Researcher: The target is a 2'-5' RNA ligase family protein from Reichenbachiella: MSDKGLYFIAIVPEAPLYEELMWQKRFVADHFQSKAALNSPPHITLHMPFKWRSDREGPLLEKLTEFHFSGSSFEIQLKNFDFFEPRVVFIDVIENPVLRSLFTELSKHIRKELKLVNADYKSRGFQPHVTIAFRDLKKPKFFEAKDYFDRQVFEARFFVDGFWILKHDGRKWNPFRFFHINNSS

The starting design is a 64-residue minibinder: NRKEIRKLISKIIETLQRIFDLIRAARSSGASSSGSSRAFRSQLKMLIQLLIYKVKKLIKEIRK

Folding the sequences together gives this model.
Amino acid sequence: MSDKGLYFIAIVPEAPLYEELMWQKRFVADHFQSKAALNSPPHITLHMPFKWRSDREGPLLEKLTEFHFSGSSFEIQLKNFDFFEPRVVFIDVIENPVLRSLFTELSKHIRKELKLVNADYKSRGFQPHVTIAFRDLKKPKFFEAKDYFDRQVFEARFFVDGFWILKHDGRKWNPFRFFHINNSS
Amino acid sequence: NRKEIRKLISKIIETLQRIFDLIRAARSSGASSSGSSRAFRSQLKMLIQLLIYKVKKLIKEIRK
């Protein structure tokens, strides 16, 4: 029996965009037979999955609560589809310096306070995106999806005033706790 | 390639059923708010374009 939980940290859009993005994931599951993305809410990853002792969850949450972002709430723009060959279809995020600053500051805070390394997501390597198909997308289906999605247009925007820690329950990812980035007086 | 043609026809019918279901759901809910209308139009456009994509594949398969 494992005594460690599995977590990651992400931005999760609110309704109605939440439901629109879930529709995209269901569309891919139905028509391209890739359903693994249904096991999480729609999200933009800020910190890669990590294991943490379940009996030390309190200190984990306390350290995340202590995080102070130097910027303020901001808008994210989603625009069209792109791909990590040969398995990932995602919705792209228009370049956003405030989002990049949040990623960088949060990663530094977590490394300092929790001794966790966000190794493959340094500032220059940060490529925010919303995955709609990944690891169970078979290679022929990926190229069908790419041919189809290359011609599709998708645009959305939403306001970000915080982020979630998500916790895995053995089957899927659940939003567990929200952390505001603007703690007004 | 008769099997592949039958498979594509089945997928086309399935896509048509999804389109009708989407239209029925929109009519039943009385969705006239601009947010709901925008999502409906986007979803309908995606399903119609998938239908066209599948029909083009079918035509290509028949011409083999």

Where do they meet?

Modeller: At a mostly helical site, where the target offers aromatic W23, F27, H31, F32, Y148 and F149 alongside acidic E20, E144 and D147. The binder's second helix lays M46, L47 and L50 against the aromatics. All structures and outcomes here are computed, with no experiment behind them.

Researcher: With that as the parent sequence, is a design with E to D at position 14 and K to Q at position 45 predicted to bind worse?

Modeller: No, it is about equivalent, so the parent sequence stays. Neither original residue has a steady target partner. D14, in the binder's first helix, only grazes target H31, and Q45, in the second, remains unengaged.

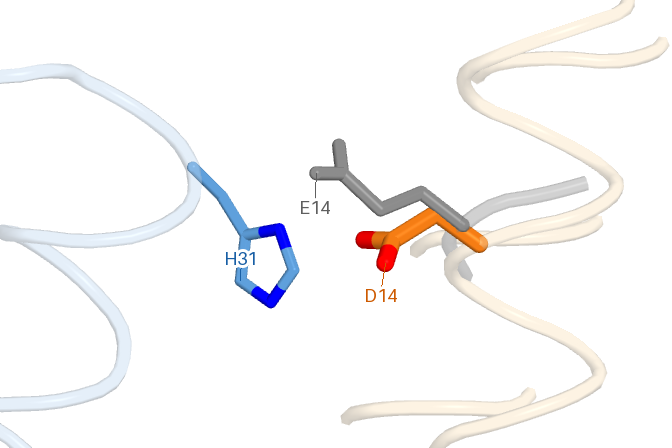
E to D at position 14 near target H31, with the old side chain gray, the new one orange and target residues blue. Only one of the repeated predictions is pictured each time, with dashes for its possible hydrogen bonds; the description keeps to bonds found in a majority of the models.

Researcher: Do L to V at position 47 and L to P at position 50 compromise recognition?

Modeller: Yes, predicted recognition suffers greatly, and both are dropped. Binder L47 rests on target W23 and F27, and L50 on target F27, H31, F32 and Y148. The mutant sits differently, with V47 brushing target T45 and P50 against target F84. Proline probably disrupts the helix, though the smaller valine may contribute.

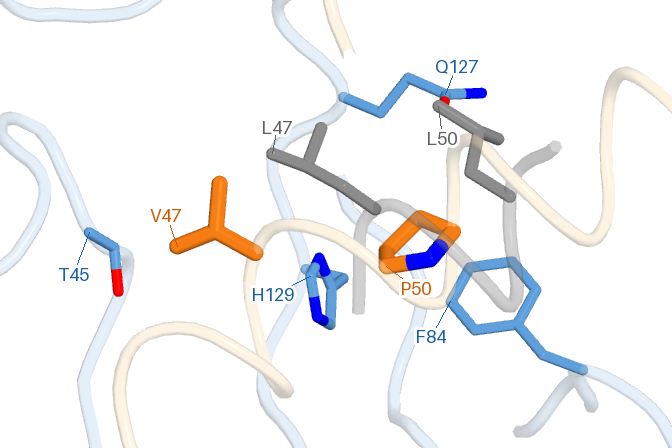
L to P at position 50 and L to V at position 47, the old binder overlaid on the new pose, with target T45, F84, Q127 and H129.

Researcher: Is binding better after A to G at position 39 and M to Q at position 46, or not?

Modeller: Not better; predicted binding is about unchanged, and neither is kept. Glycine gives up alanine's contact with target E20. Glutamine loses methionine's packing on target F149 but keeps W23, F27 and Y148 and hydrogen-bonds to Q24. Binder Q43 also gains a hydrogen bond to target W23, so polar gains may offset lost packing.

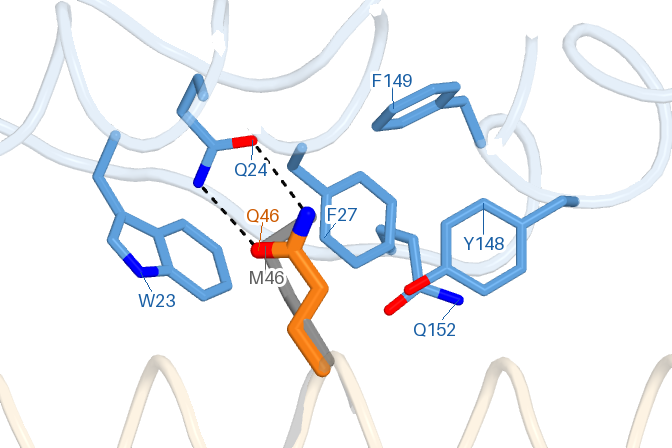
M to Q at position 46 among target W23, Q24, F27, Y148, F149 and Q152.

Researcher: True or false: L to R at position 47 with K to F at position 54 changes binding very little.

Modeller: False; predicted binding deteriorates sharply, and the parent sequence stands. The binder can no longer be placed reliably. Its K54 only skims target H31 and E144, whereas L47 lies on target W23 and F27, so a charge at 47 is the likelier cause.

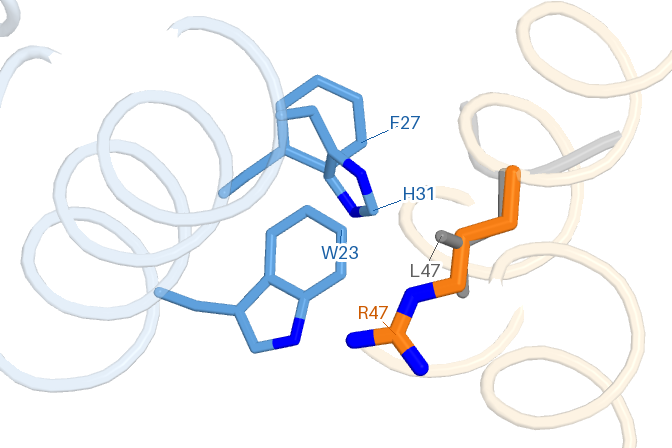
L to R at position 47, overlaid on the earlier pose, with target W23, F27 and H31.

Researcher: Is the design with K to W at position 11 and T to D at position 15 worse at binding?

Modeller: Yes, it is predicted to be far worse and is discarded. Tryptophan removes a like-charge pairing with target K141 but hardly reaches that residue. Aspartate, like threonine, just grazes target H31, and binder R18 gains contact with target D30. These first-helix contacts do not explain the loss.

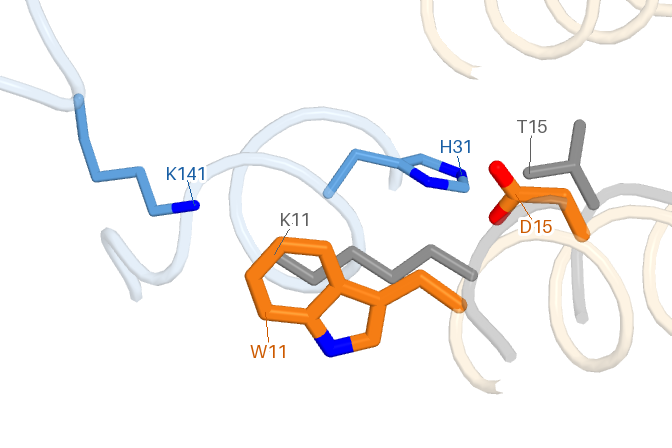
K to W at position 11 and T to D at position 15, with target H31 and K141.

Researcher: Do A to N at position 39 and K to R at position 57 compromise recognition?

Modeller: Yes, modelled recognition is poorer, so neither carries forward. Asparagine still touches target E20, arginine keeps the salt bridge to target E144 and adds packing, and binder Q43 gains a hydrogen bond to target W23. The contacts offer no clear reason.

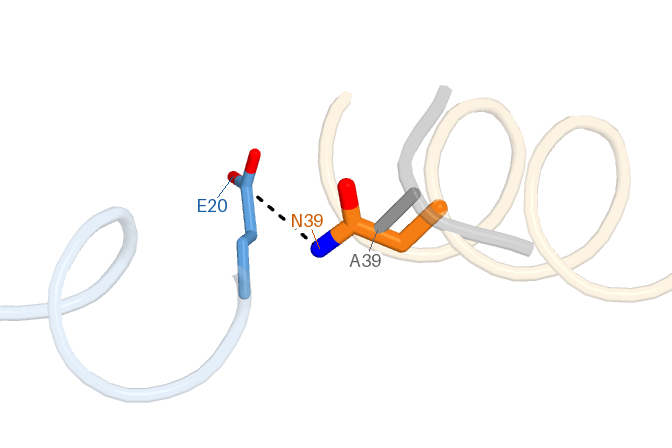
A to N at position 39 beside target E20.

Researcher: Is binding better after L to I at position 50 and K to G at position 57?

Modeller: No, it is predicted to be much worse, with no dependable placement, and both are rejected. Isoleucine branches near the backbone and may fit the aromatic cluster less well than leucine. Glycine cannot bridge to target E144 and tends to loosen helices. Either could be responsible.

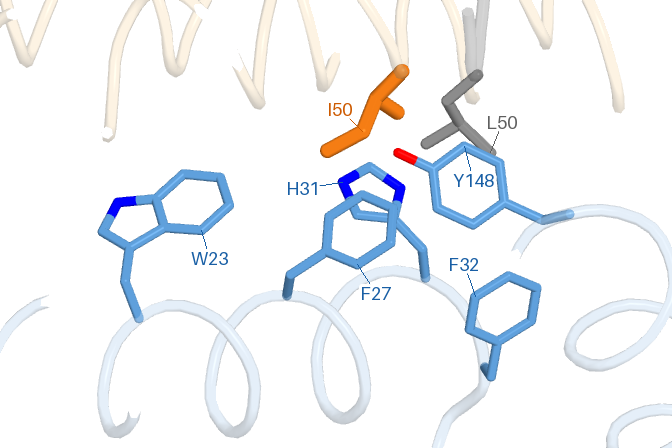
L to I at position 50, with target W23, F27, H31, F32 and Y148.

Researcher: True or false: E to N at position 14 with K to R at position 45 changes binding very little.

Modeller: False; predicted binding improves, and this becomes the parent sequence. Binder N14 lightly touches target D30 and H31, where glutamate has no steady contact, and position 45 still has no partner. Removing a negative charge near target D30 may help, which fits the lack of gain with aspartate, but neither mutation is tested alone.

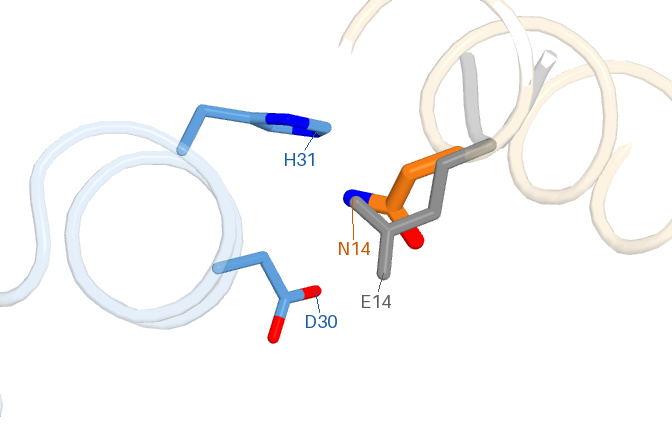
E to N at position 14 near target D30 and H31.

Researcher: Is the design with T to V at position 15 and R to S at position 18 worse than this parent sequence?

Modeller: No, it is predicted to bind better and becomes the parent sequence. Valine packs against target H31, which threonine merely brushes, and serine replaces arginine's packing there with a hydrogen bond. Binder L50 also regains contact with target F32. A nonpolar neighbour and a small polar partner may together suit the histidine ring.

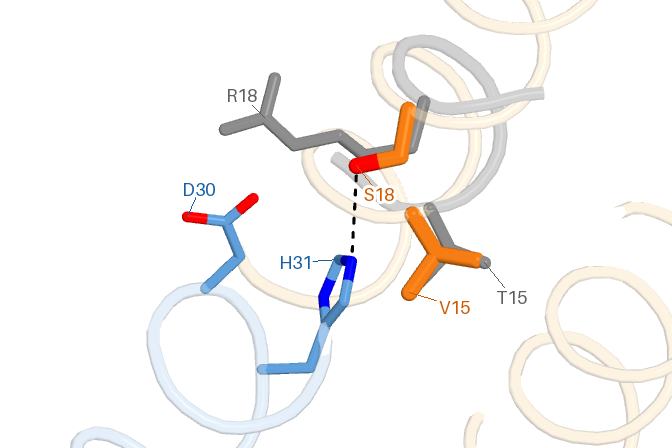
R to S at position 18 and T to V at position 15, with target D30 and H31.

Researcher: Do Q to K at position 43 and Q to N at position 49 compromise recognition?

Modeller: No, predicted recognition is essentially unaffected, and the parent sequence stays. Lysine lies against target W23 as glutamine does, and the shorter amide at 49 still hydrogen-bonds to target Q152.

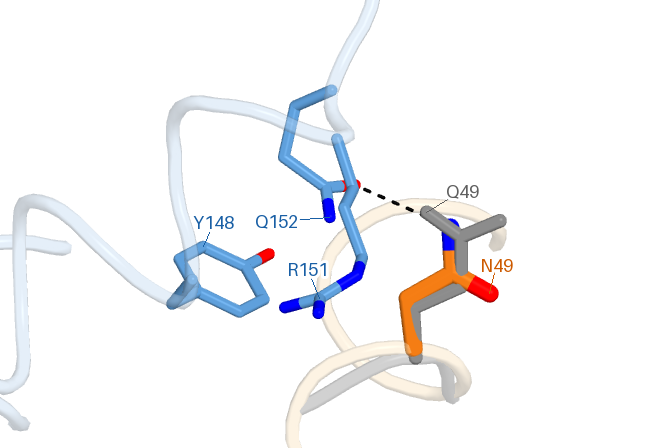
Q to N at position 49, with target Y148, R151 and Q152.

Researcher: Is binding better after Q to K at position 43 and V to I at position 55, or not?

Modeller: Not better; the prediction is about level, and neither is adopted. Lysine again meets target W23, and position 55 stays out of contact. Binder A39 loses target E20, and binder M46 loses target W23 and F149, at no evident cost.

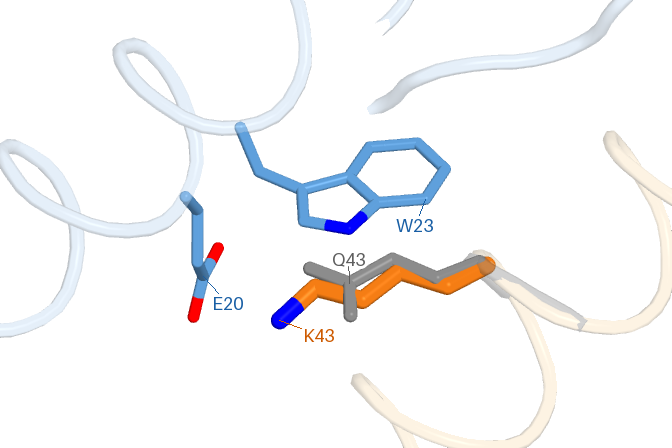
Q to K at position 43 near target E20 and W23.

Researcher: True or false: R to K at position 6 with S to A at position 36 changes binding very little.

Modeller: True, as modelled, so the parent sequence remains. These are mild substitutions, one in each helix, with no lasting target contact before or after.

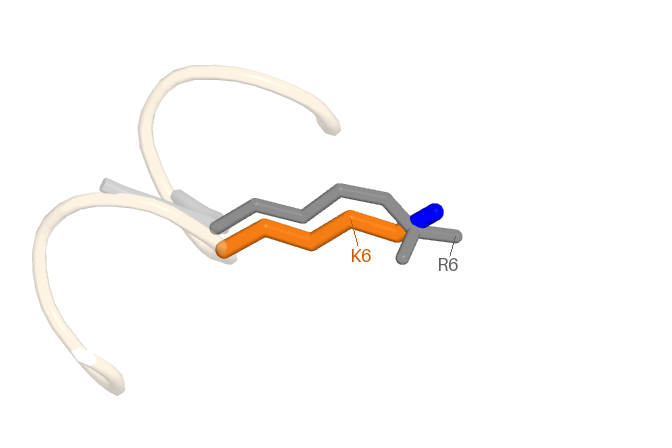
R to K at position 6, with no target residue close enough to draw.

Researcher: Is the design with L to S at position 22 and L to P at position 50 worse at binding?

Modeller: Yes, far worse in the prediction, and it is set aside. No convincing arrangement emerges. Binder L22, in the first helix, only skims target W23, so suspicion again falls on proline replacing the leucine amid the aromatics, though serine may add to the damage.

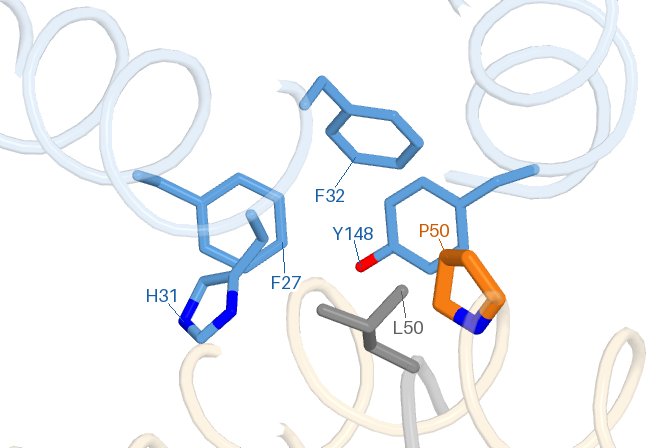
L to P at position 50, overlaid on the earlier pose, with target F27, H31, F32 and Y148.

Researcher: Do S to R at position 28 and Q to K at position 43 compromise recognition?

Modeller: No, computed recognition is much the same, and neither is retained. Position 28, in the first helix, has no steady partner either way, and lysine's long aliphatic stem presumably stands in for glutamine against target W23.

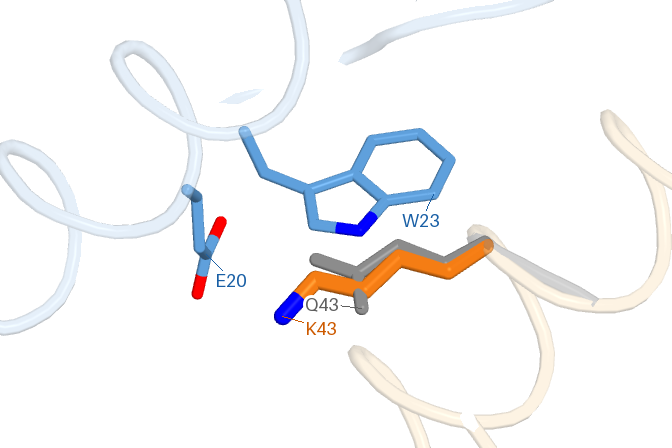
Q to K at position 43, with target E20 and W23.

Researcher: Is binding better after A to S at position 39 and Q to K at position 43?

Modeller: No, predicted binding is about unchanged, and the parent sequence holds. Serine trades packing for a hydrogen bond to target E20, and lysine adds a salt bridge there while staying on W23. Binder M46 loses target W23 and F149, but that happened earlier without penalty, so the new polar contacts may simply add little.

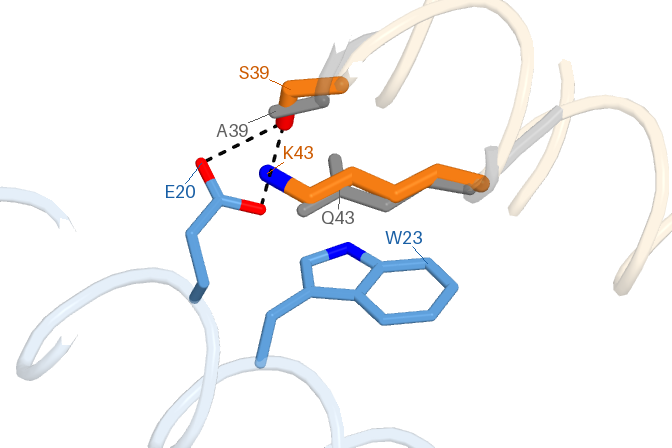
Q to K at position 43 and A to S at position 39, with target E20 and W23.

Researcher: True or false: L to R at position 50 with Y to K at position 53 changes binding very little.

Modeller: False; predicted binding deteriorates severely, leaving no reliable pose, and both are dropped. Arginine would bring charge into leucine's aromatic surroundings, and lysine removes a tyrosine that packs against and hydrogen-bonds to target D147. Both plausibly hurt.

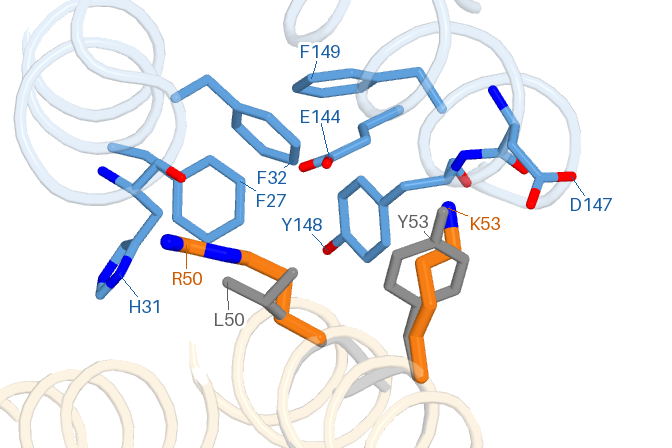
L to R at position 50 and Y to K at position 53, overlaid on the earlier pose, with target F27, H31, F32, D147 and Y148.

Researcher: Which design is best overall?

Modeller: The one carrying N14, V15, S18 and R45, with a confident interface and far better predicted binding than the start: NRKEIRKLISKIINVLQSIFDLIRAARSSGASSSGSSRAFRSQLRMLIQLLIYKVKKLIKEIRK

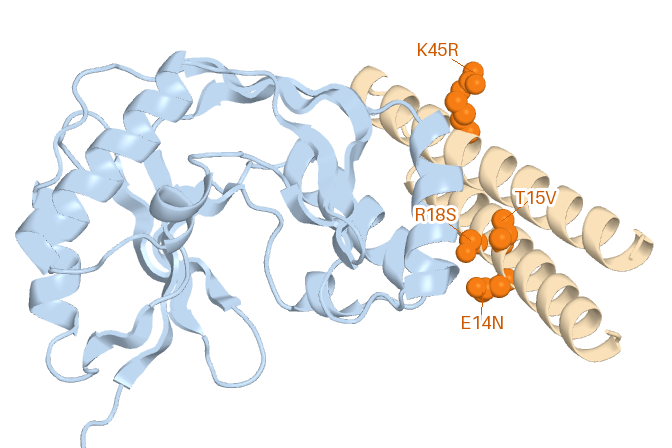
The final complex, with the target pale blue, the binder pale orange and side chains that differ from the start as orange spheres.

Researcher: What does this target want from a binder?

Modeller: The predictions favor a helix presenting leucines at 47 and 50 to the target's aromatic patch, with methionine, or possibly glutamine, at 46. Around them sit an amide at 49 for target Q152, tyrosine at 53 for target D147, lysine at 57 for target E144, and glutamine or lysine at 43 for target W23. On the first helix, they favor neutral asparagine at 14 near target D30, with valine at 15 and serine at 18 against target H31. Extra polar contacts to target E20 bring no evident gain. They argue against proline, charge or beta-branching at the leucine positions, although each such mutation comes paired with another.